# Fitting a nanobody to a charged helical surface

How can a binder grip a helical surface where arginines and lysines lie among oily side chains? Covering the oily groups releases water, but burying a charge without a partner is costly. That is the problem posed by this site on a DUF2508 domain-containing protein from Kroppenstedtia.

Target sequence: MGLRFFSREKDCKSRFEEIRDEMNATRREWERTKEQLDHLTDPDLVDSAIYRLNSLEKRCVFLMKELKAKEAK

Starting nanobody: QVQLQESGGGSVQAGGSLRLSCVASGSIFGDIEMDWYRQAPGKQRELVAGIFSPGITLYGDFVKGRFTISRDNAKNTVYLQMDSLKPEDTAVYYCAAFVDRPGGPSYLYWGHGTQVTVSS

Predicted structure:
């Protein structure tokens, strides 16, 4: 009885694919926040959106570095 | 399937500049990240630059501001502007693309590479 590698691999996401999914979700949230910023007038909400954009950018860069470190091995 | 075609490699003197281009074509679906790697003889392949989106880029430590990655999404083309070139930048430069499918596997595609040679 041989293992069904194909089926077993499709049942669980790899750590690589989990990180890719998180990067894409973070980028989409960044895009949504950027669009919202264009419509804000309250100064405190503008500042909040700017901090959120920076946070999301840093998170994507961190995840990207994680993947590239694994590729170097 | 995705195919990558590099261009712009060649020979230059130290201190010179080159601009590499890579065009992605084929069945492109989902989100795509485009990167540049390089490999010199006797060395491991190393990341030069990657662009995930216009505001999300990463550079290898050795770049030190000399190279700039950019992207034309309408043409599925990534560029690497290489300034202040040094002899140690001599390598084959490879374009790579990560293609992510919603809810599916991610795929990595490689170009054939383009030679960059920097003379003293």
């Amino acid at each position: 009885m041989g293992l069904r590698f194909f089926s077993r691999e499709k049942d669980c996401k790899s750590r690589f694919e989990e990180i890719r999914d998180e990067m894409n979700a973070t980028r989409r949230e960044w895009e949504r926040t950027k669009e919202q910023l264009d419509h804000l007038t309250d100064p405190d909400l503008v500042d909040s959106a700017i901090y959120r954009l920076n946070s999301l950018e840093k998170r994507c860069v961190f995840l990207m570095k994680e993947l590239k470190a694994k590729e170097a091995k | 399937q995705v195919q990558l075609q590099e261009s712009g490699g060649g020979s230059v003197q130290a201190g010179g500049s080159l601009r590499l281009s890579c065009v992605a074509s084929g069945s492109i679906f989902g989100d795509i990240e485009m990167d540049w790697y390089r490999q010199a003889p006797g060395k491991q392949r190393e990341l030069v630059a990657g662009i995930f989106s216009p505001g999300i880029t990463l550079y290898g430590d050795f770049v030190k501001g000399r190279f700039t990655i950019s992207r034309d999404n309408a043409k599925n083309t990534v560029y690497l502007q290489m300034d202040s070139l040094k002899p140690e930048d001599t390598a084959v430069y490879y374009c790579a693309a990560f293609v992510d499918r919603p809810g599916g596997p991610s795929y990595l595609y490689w170009g054939h590479g383009t030679q960059v040679t920097v003379s003293s």

Every structure and every verdict on binding here comes from computation, not measurement. Each step makes a replacement in the binder and compares the result with the current lead, the best design so far. Numbering is sequential along each chain and follows no antibody scheme.

## The loops facing the target's arginines

Step 1. Binder Glu33 forms salt bridges with target Arg20 and Lys68. Would the Glu33Asp variant bind less well than the starting design?

Prediction: Yes, far less well. No reliable binding arrangement emerges. Aspartate keeps the charge but is one carbon shorter, so reach probably matters.

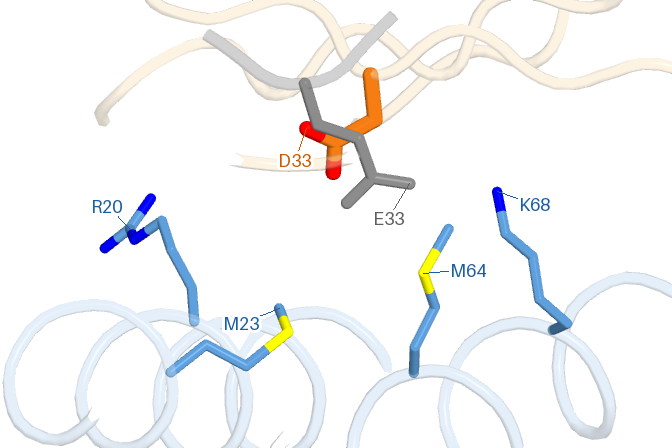
Glu33Asp near target Arg20 and Lys68, with the old side chain gray, the new one orange and target residues blue. In every panel, a dashed line is a polar contact in that particular model; a bond that most other predictions lack is treated as absent in the text.

Step 2. Binder Ser53 rests against target Arg27. Is the Ser53Arg variant a stronger binder than the current lead?

Prediction: No, much weaker. Its placement is uncertain, perhaps because a long, positive side chain crowds and repels the target's arginine.

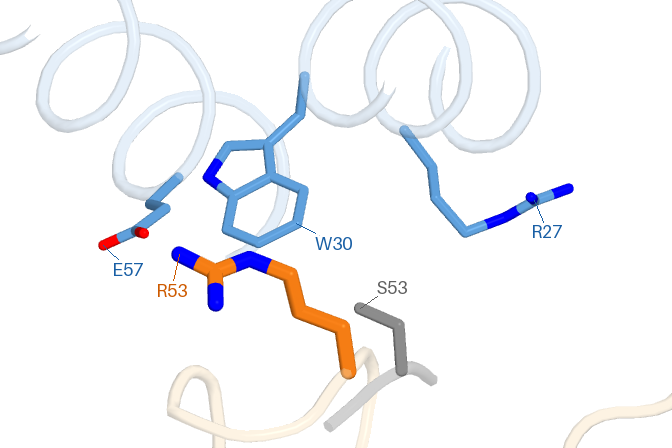
Ser53Arg laid onto the earlier pose, near target Arg27, Trp30 and Glu57.

Step 3. Binder Asp100 pairs with target Arg20 and hydrogen-bonds to target Asn24. Is Asp100Ser harmful or helpful to the complex?

Prediction: Very harmful. The variant finds no convincing fit, plausibly because a neutral hydroxyl cannot replace the salt bridge.

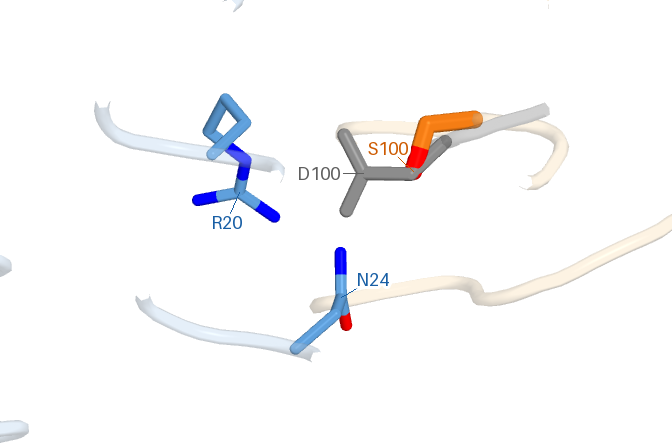
Asp100Ser laid onto the earlier pose, beside target Arg20 and Asn24.

Step 4. Binder Phe98 lies against target Phe16, Arg20 and Glu71. Is binding impaired by Phe98Glu?

Prediction: Yes, severely. No dependable complex results. Glutamate likely sacrifices aromatic packing while bringing negative charge near the target's Glu71.

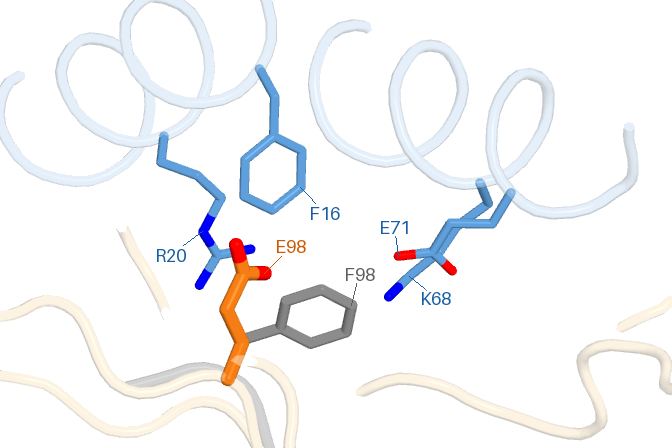
Phe98Glu laid onto the earlier pose, among target Phe16, Arg20 and Glu71.

## CDR2 and the target's methionine patch

Step 5. Binder Ile51, in the second binding loop (CDR2), has no consistent target contact. Would the Ile51Gln variant bind less well?

Prediction: Yes, less well. The nanobody docks differently, with Gln51 against target Arg32 and backbone hydrogen bonding to target Arg32 and Gln36. Isoleucine may support the loop from within.

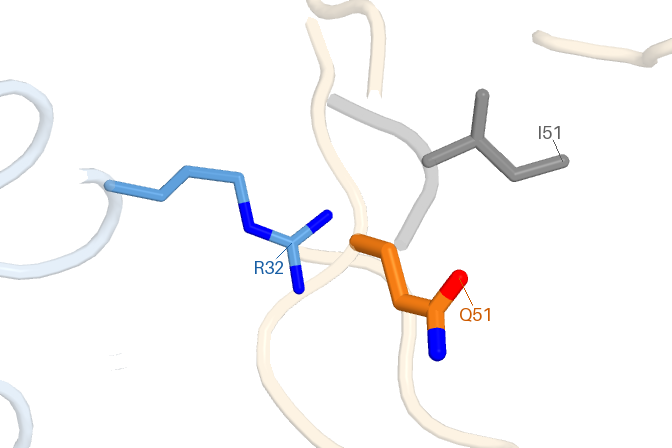
Ile51Gln near target Arg32, with the old binder laid onto the new pose.

Step 6. Binder Phe52 covers target Met23, Asn24, Arg27, Cys60 and Met64. Does Phe52Ala make a stronger binder?

Prediction: No, weaker. The binder shifts, its Ala52 meets target Arg52, and its Asp100 loses the salt bridge to target Arg20. A methyl group seems too small to hold the original patch.

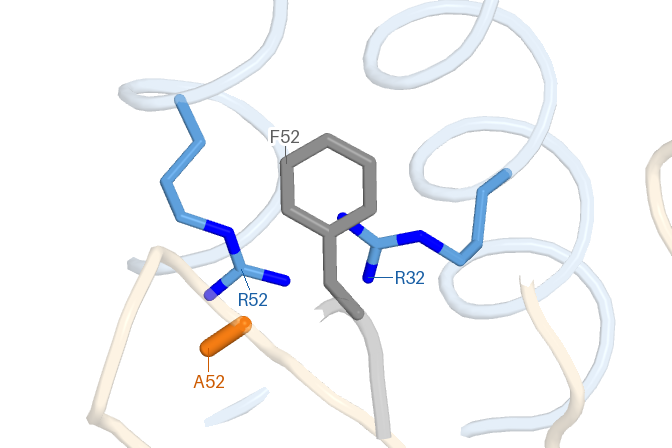
Phe52Ala near target Arg32 and Arg52, with the old binder laid onto the new pose.

Step 7. Phe52Leu replaces the same ring over the same patch. Is it harmful or helpful?

Prediction: Helpful, and this variant becomes the current lead. Leu52 keeps the ring's partners except target Asn24. Binder Ser53 and Ile56 now reach target Trp30, and Ser53 hydrogen-bonds to target Glu31, though binder Ser106 leaves target Phe16. Leucine may fill the patch while letting its neighbors settle closer.

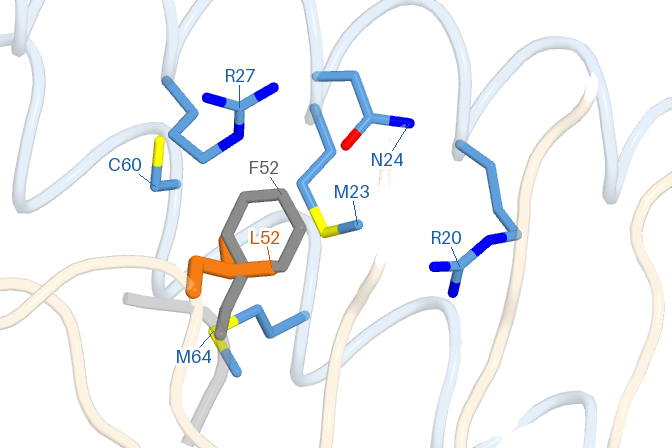
Phe52Leu among target Met23, Arg27, Cys60 and Met64.

## The target's N-terminal segment and helical face

Step 8. In the current lead, binder Ser106 in CDR3 makes backbone hydrogen bonds with target Phe5 and Glu17. Is binding impaired by Ser106Thr?

Prediction: Not at all; it is enhanced, and Ser106Thr joins Phe52Leu in the current lead. Threonine keeps those bonds and also presses against target Phe16 and Arg20, probably helped by its extra methyl group.

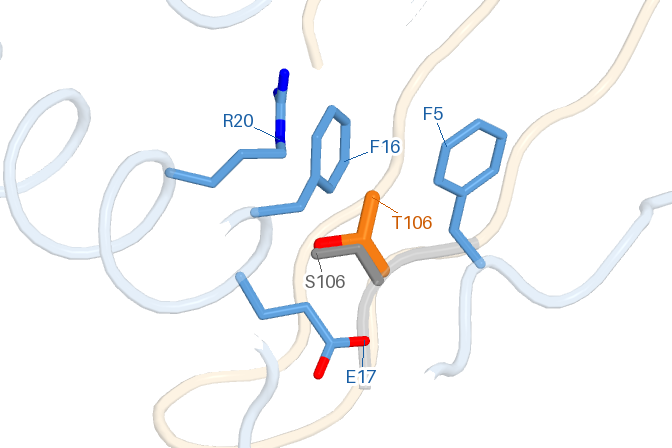
Ser106Thr beside target Phe5, Phe16, Glu17 and Arg20.

Step 9. Binder Leu108 touches target Phe5 and bonds backbone to backbone with target Leu3. Would the Leu108Tyr variant bind less well than the current lead?

Prediction: Yes, less well. Tyr108 meets target Phe16 instead, which binder Phe98 and Thr106 no longer touch, and Thr106 loses its bond to target Phe5. The larger ring may displace its neighbors.

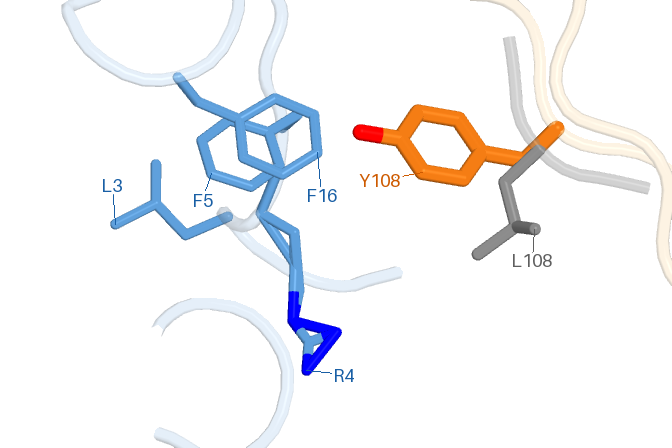
Leu108Tyr near target Leu3, Phe5 and Phe16.

Step 10. Binder Leu58 lies across target Met64 and Lys65. Is the Leu58Ala variant a stronger binder?

Prediction: No, far weaker. Alanine touches the same residues, but binder Tyr37 loses hydrogen bonds to target Lys68 and Glu71, and binder Asp31 leaves target Asn24. Leucine's bulk may keep the wider interface aligned.

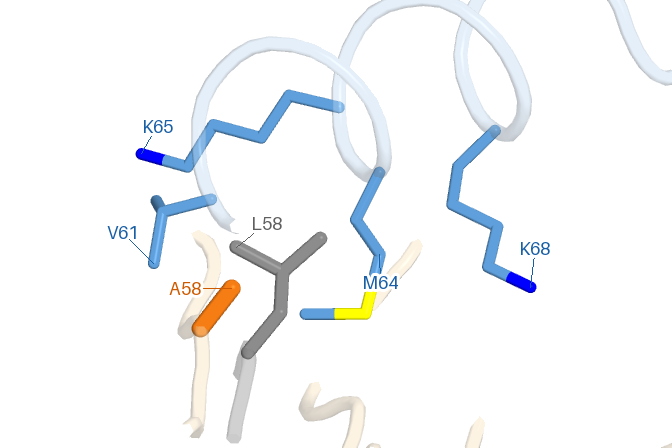
Leu58Ala beside target Val61, Met64 and Lys65.

Step 11. Binder Thr106 contacts target Phe5, Phe16, Glu17 and Arg20. Does Thr106Gly harm or help the complex?

Prediction: It harms it greatly. Glycine holds no lasting contact, and binder Tyr107 leaves target Arg4, although binder Pro105 reaches target Glu17. Lost packing and a floppier loop are likely causes.

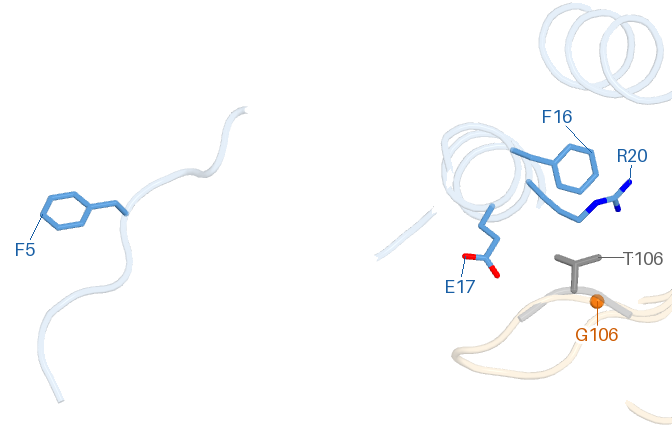
Thr106Gly near target Phe5, Phe16, Glu17 and Arg20.

Step 12. Return to binder Leu58, over target Met64 and Lys65. Is binding impaired by Leu58Arg?

Prediction: Yes, greatly. The binder cannot be placed with confidence. Arginine brings positive charge near the target's lysines; taken with alanine, this suggests a need for uncharged bulk.

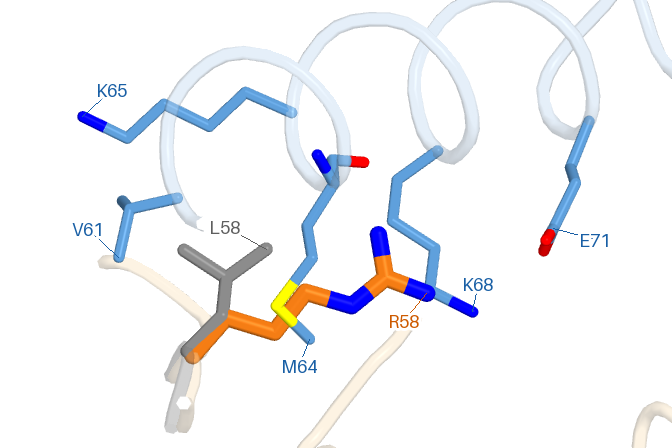
Leu58Arg laid onto the earlier pose, near target Met64, Lys65 and Lys68.

Step 13. Leu108Asn puts a polar amide where leucine meets target Leu3 and Phe5. Would this variant bind less well?

Prediction: Yes, less well. Asn108 has no stable partner, and binder Thr106 again loses target Phe5 and Phe16. Since tyrosine also fares worse, a medium-sized oily side chain seems to suit this segment.

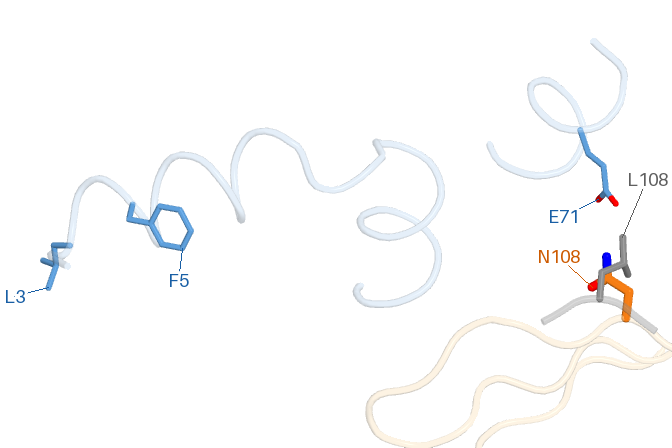
Leu108Asn near target Leu3, Phe5 and Glu71.

Step 14. Binder Glu33 still bridges target Arg20 and Lys68. Is the Glu33Gln variant a stronger binder?

Prediction: No, much weaker. No trustworthy fit appears. Glutamine keeps the length and aspartate keeps the charge, so this position apparently needs both.

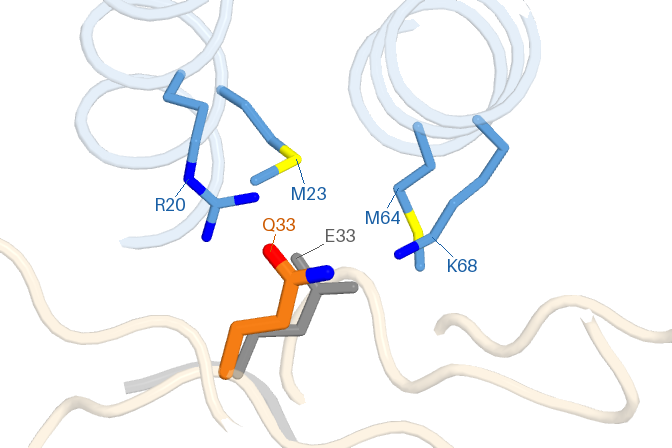
Glu33Gln laid onto the earlier pose, near target Arg20 and Lys68.

Step 15. Binder Tyr109 rests on target Met1 and Gly2. Is Tyr109Leu harmful or helpful?

Prediction: Very harmful. Leucine loses that contact, binder Glu33 loses its salt bridge to target Arg20, and binder Tyr37 its bonds to target Lys68 and Glu71. New contacts, such as binder Phe98 with target Leu67, do not appear to compensate. The ring may steady the target's N-terminus.

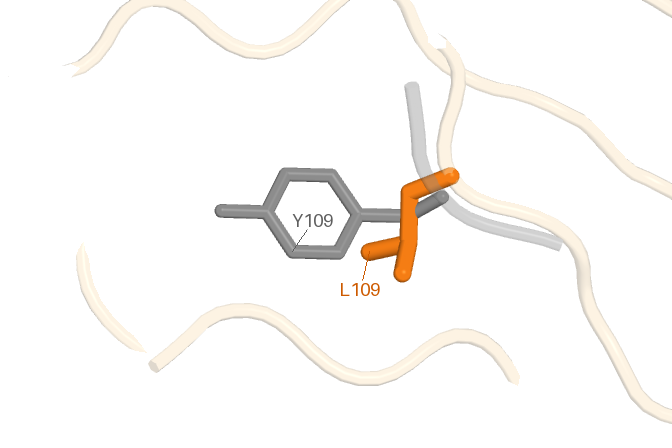
Tyr109Leu with the old binder laid onto the new pose and no target residue near enough to draw.

Step 16. Binder Gly103 only grazes target Lys13. Is binding impaired by Gly103Ala?

Prediction: No, it is roughly preserved, and the current lead stays. Alanine makes no regular contact, and binder Leu108 slips off target Phe5. Position 103 probably contributes little directly.

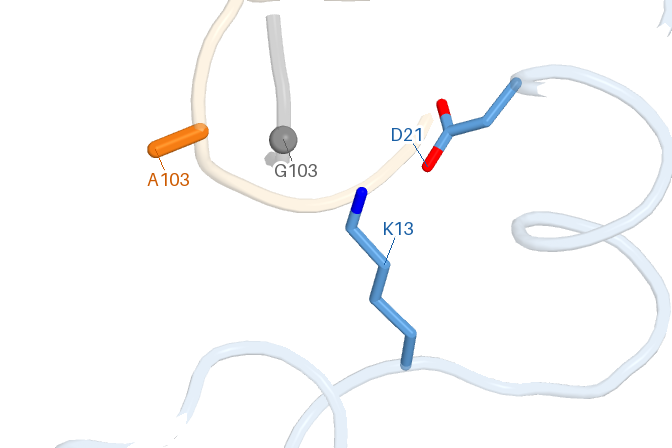
Gly103Ala near target Lys13 and Asp21.

## The methionine patch and its charged rim

Step 17. Binder Leu52 sits on target Met23, Arg27, Cys60 and Met64. Would the Leu52Phe variant, which keeps Thr106, bind less well?

Prediction: Yes, less well. The ring regains target Asn24, but binder Ser53 and Ile56 lose target Trp30, and Ser53 its bond to target Glu31. This mirrors step 7, supporting the idea that leucine leaves its neighbors room.

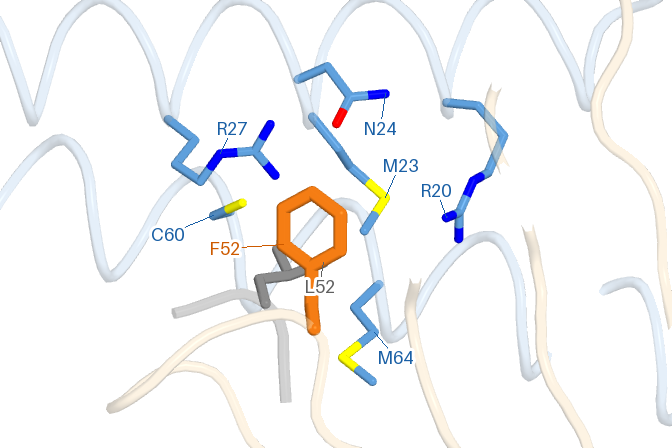
Leu52Phe among target Met23, Asn24, Arg27, Cys60 and Met64.

Step 18. Binder Asp35 forms a salt bridge with target Lys68. Does Asp35Ser make a stronger binder?

Prediction: No, far weaker. The complex has no well-defined arrangement, plausibly because the lysine loses a neutralizing partner.

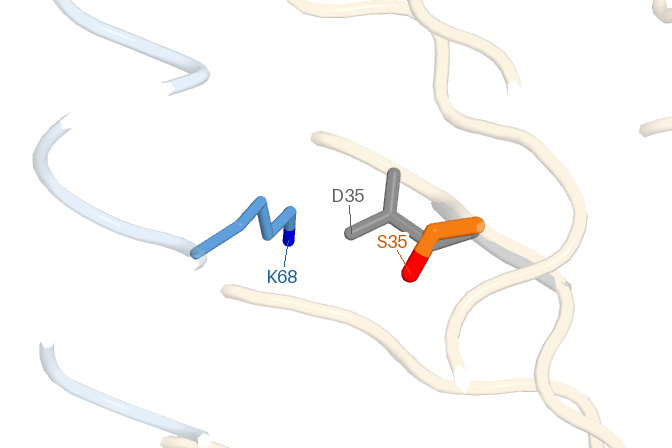
Asp35Ser laid onto the earlier pose, beside target Lys68.

Step 19. Binder Asp31 touches target Asn24 and pairs with target Arg27 and Arg28. Is Asp31Tyr harmful or helpful?

Prediction: Very harmful. Tyrosine merely brushes target Arg27, and contacts rearrange elsewhere: binder Gly104 and Thr106 hydrogen-bond to target Arg20, which loses its salt bridge to binder Glu33. The missing negative charge is a likely cause, though added bulk may contribute.

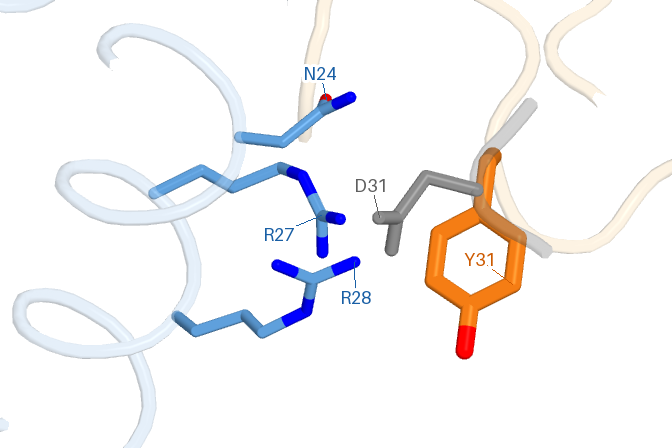
Asp31Tyr near target Asn24, Arg27 and Arg28.

## The whole interface

The best design carries Phe52Leu/Ser106Thr. It is predicted to bind far better than the start, with moderate confidence in the modelled interface.

Final nanobody: QVQLQESGGGSVQAGGSLRLSCVASGSIFGDIEMDWYRQAPGKQRELVAGILSPGITLYGDFVKGRFTISRDNAKNTVYLQMDSLKPEDTAVYYCAAFVDRPGGPTYLYWGHGTQVTVSS

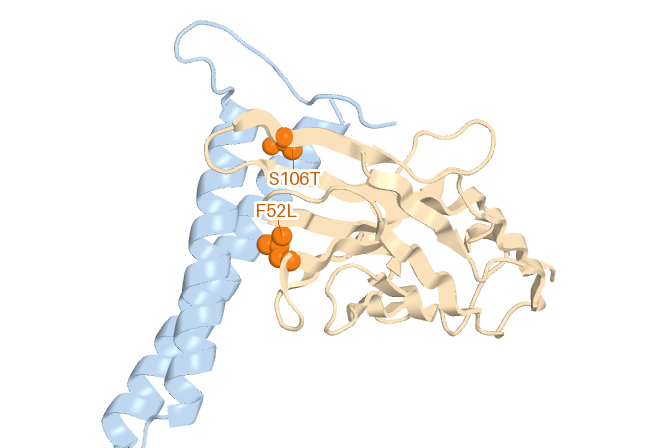
The final complex, with the target pale blue, the binder pale orange and the Phe52Leu/Ser106Thr side chains as orange spheres.

What does this target want? The predictions favor acidic binder residues opposite its positive charges: Asp31 for target Arg27 and Arg28, Asp35 for target Lys68, Asp100 for target Arg20, and the longer Glu33 between target Arg20 and Lys68.

They also favor well-sized packing groups on the binder: leucines at 52 and 58 around target Met64, and Phe98 and Thr106 against target Phe16. Binder Thr106, Leu108 and Tyr109 hold the target's N-terminal segment, while Ile51 seems worth keeping for indirect support.

By the same predictions, avoid neutralizing the acids, shortening binder Glu33, placing arginine at binder positions 53 or 58, or trimming packing residues to alanine or glycine. More bulk is no sure gain either: at binder positions 52 and 108, leucine is favored over the aromatic rings tried.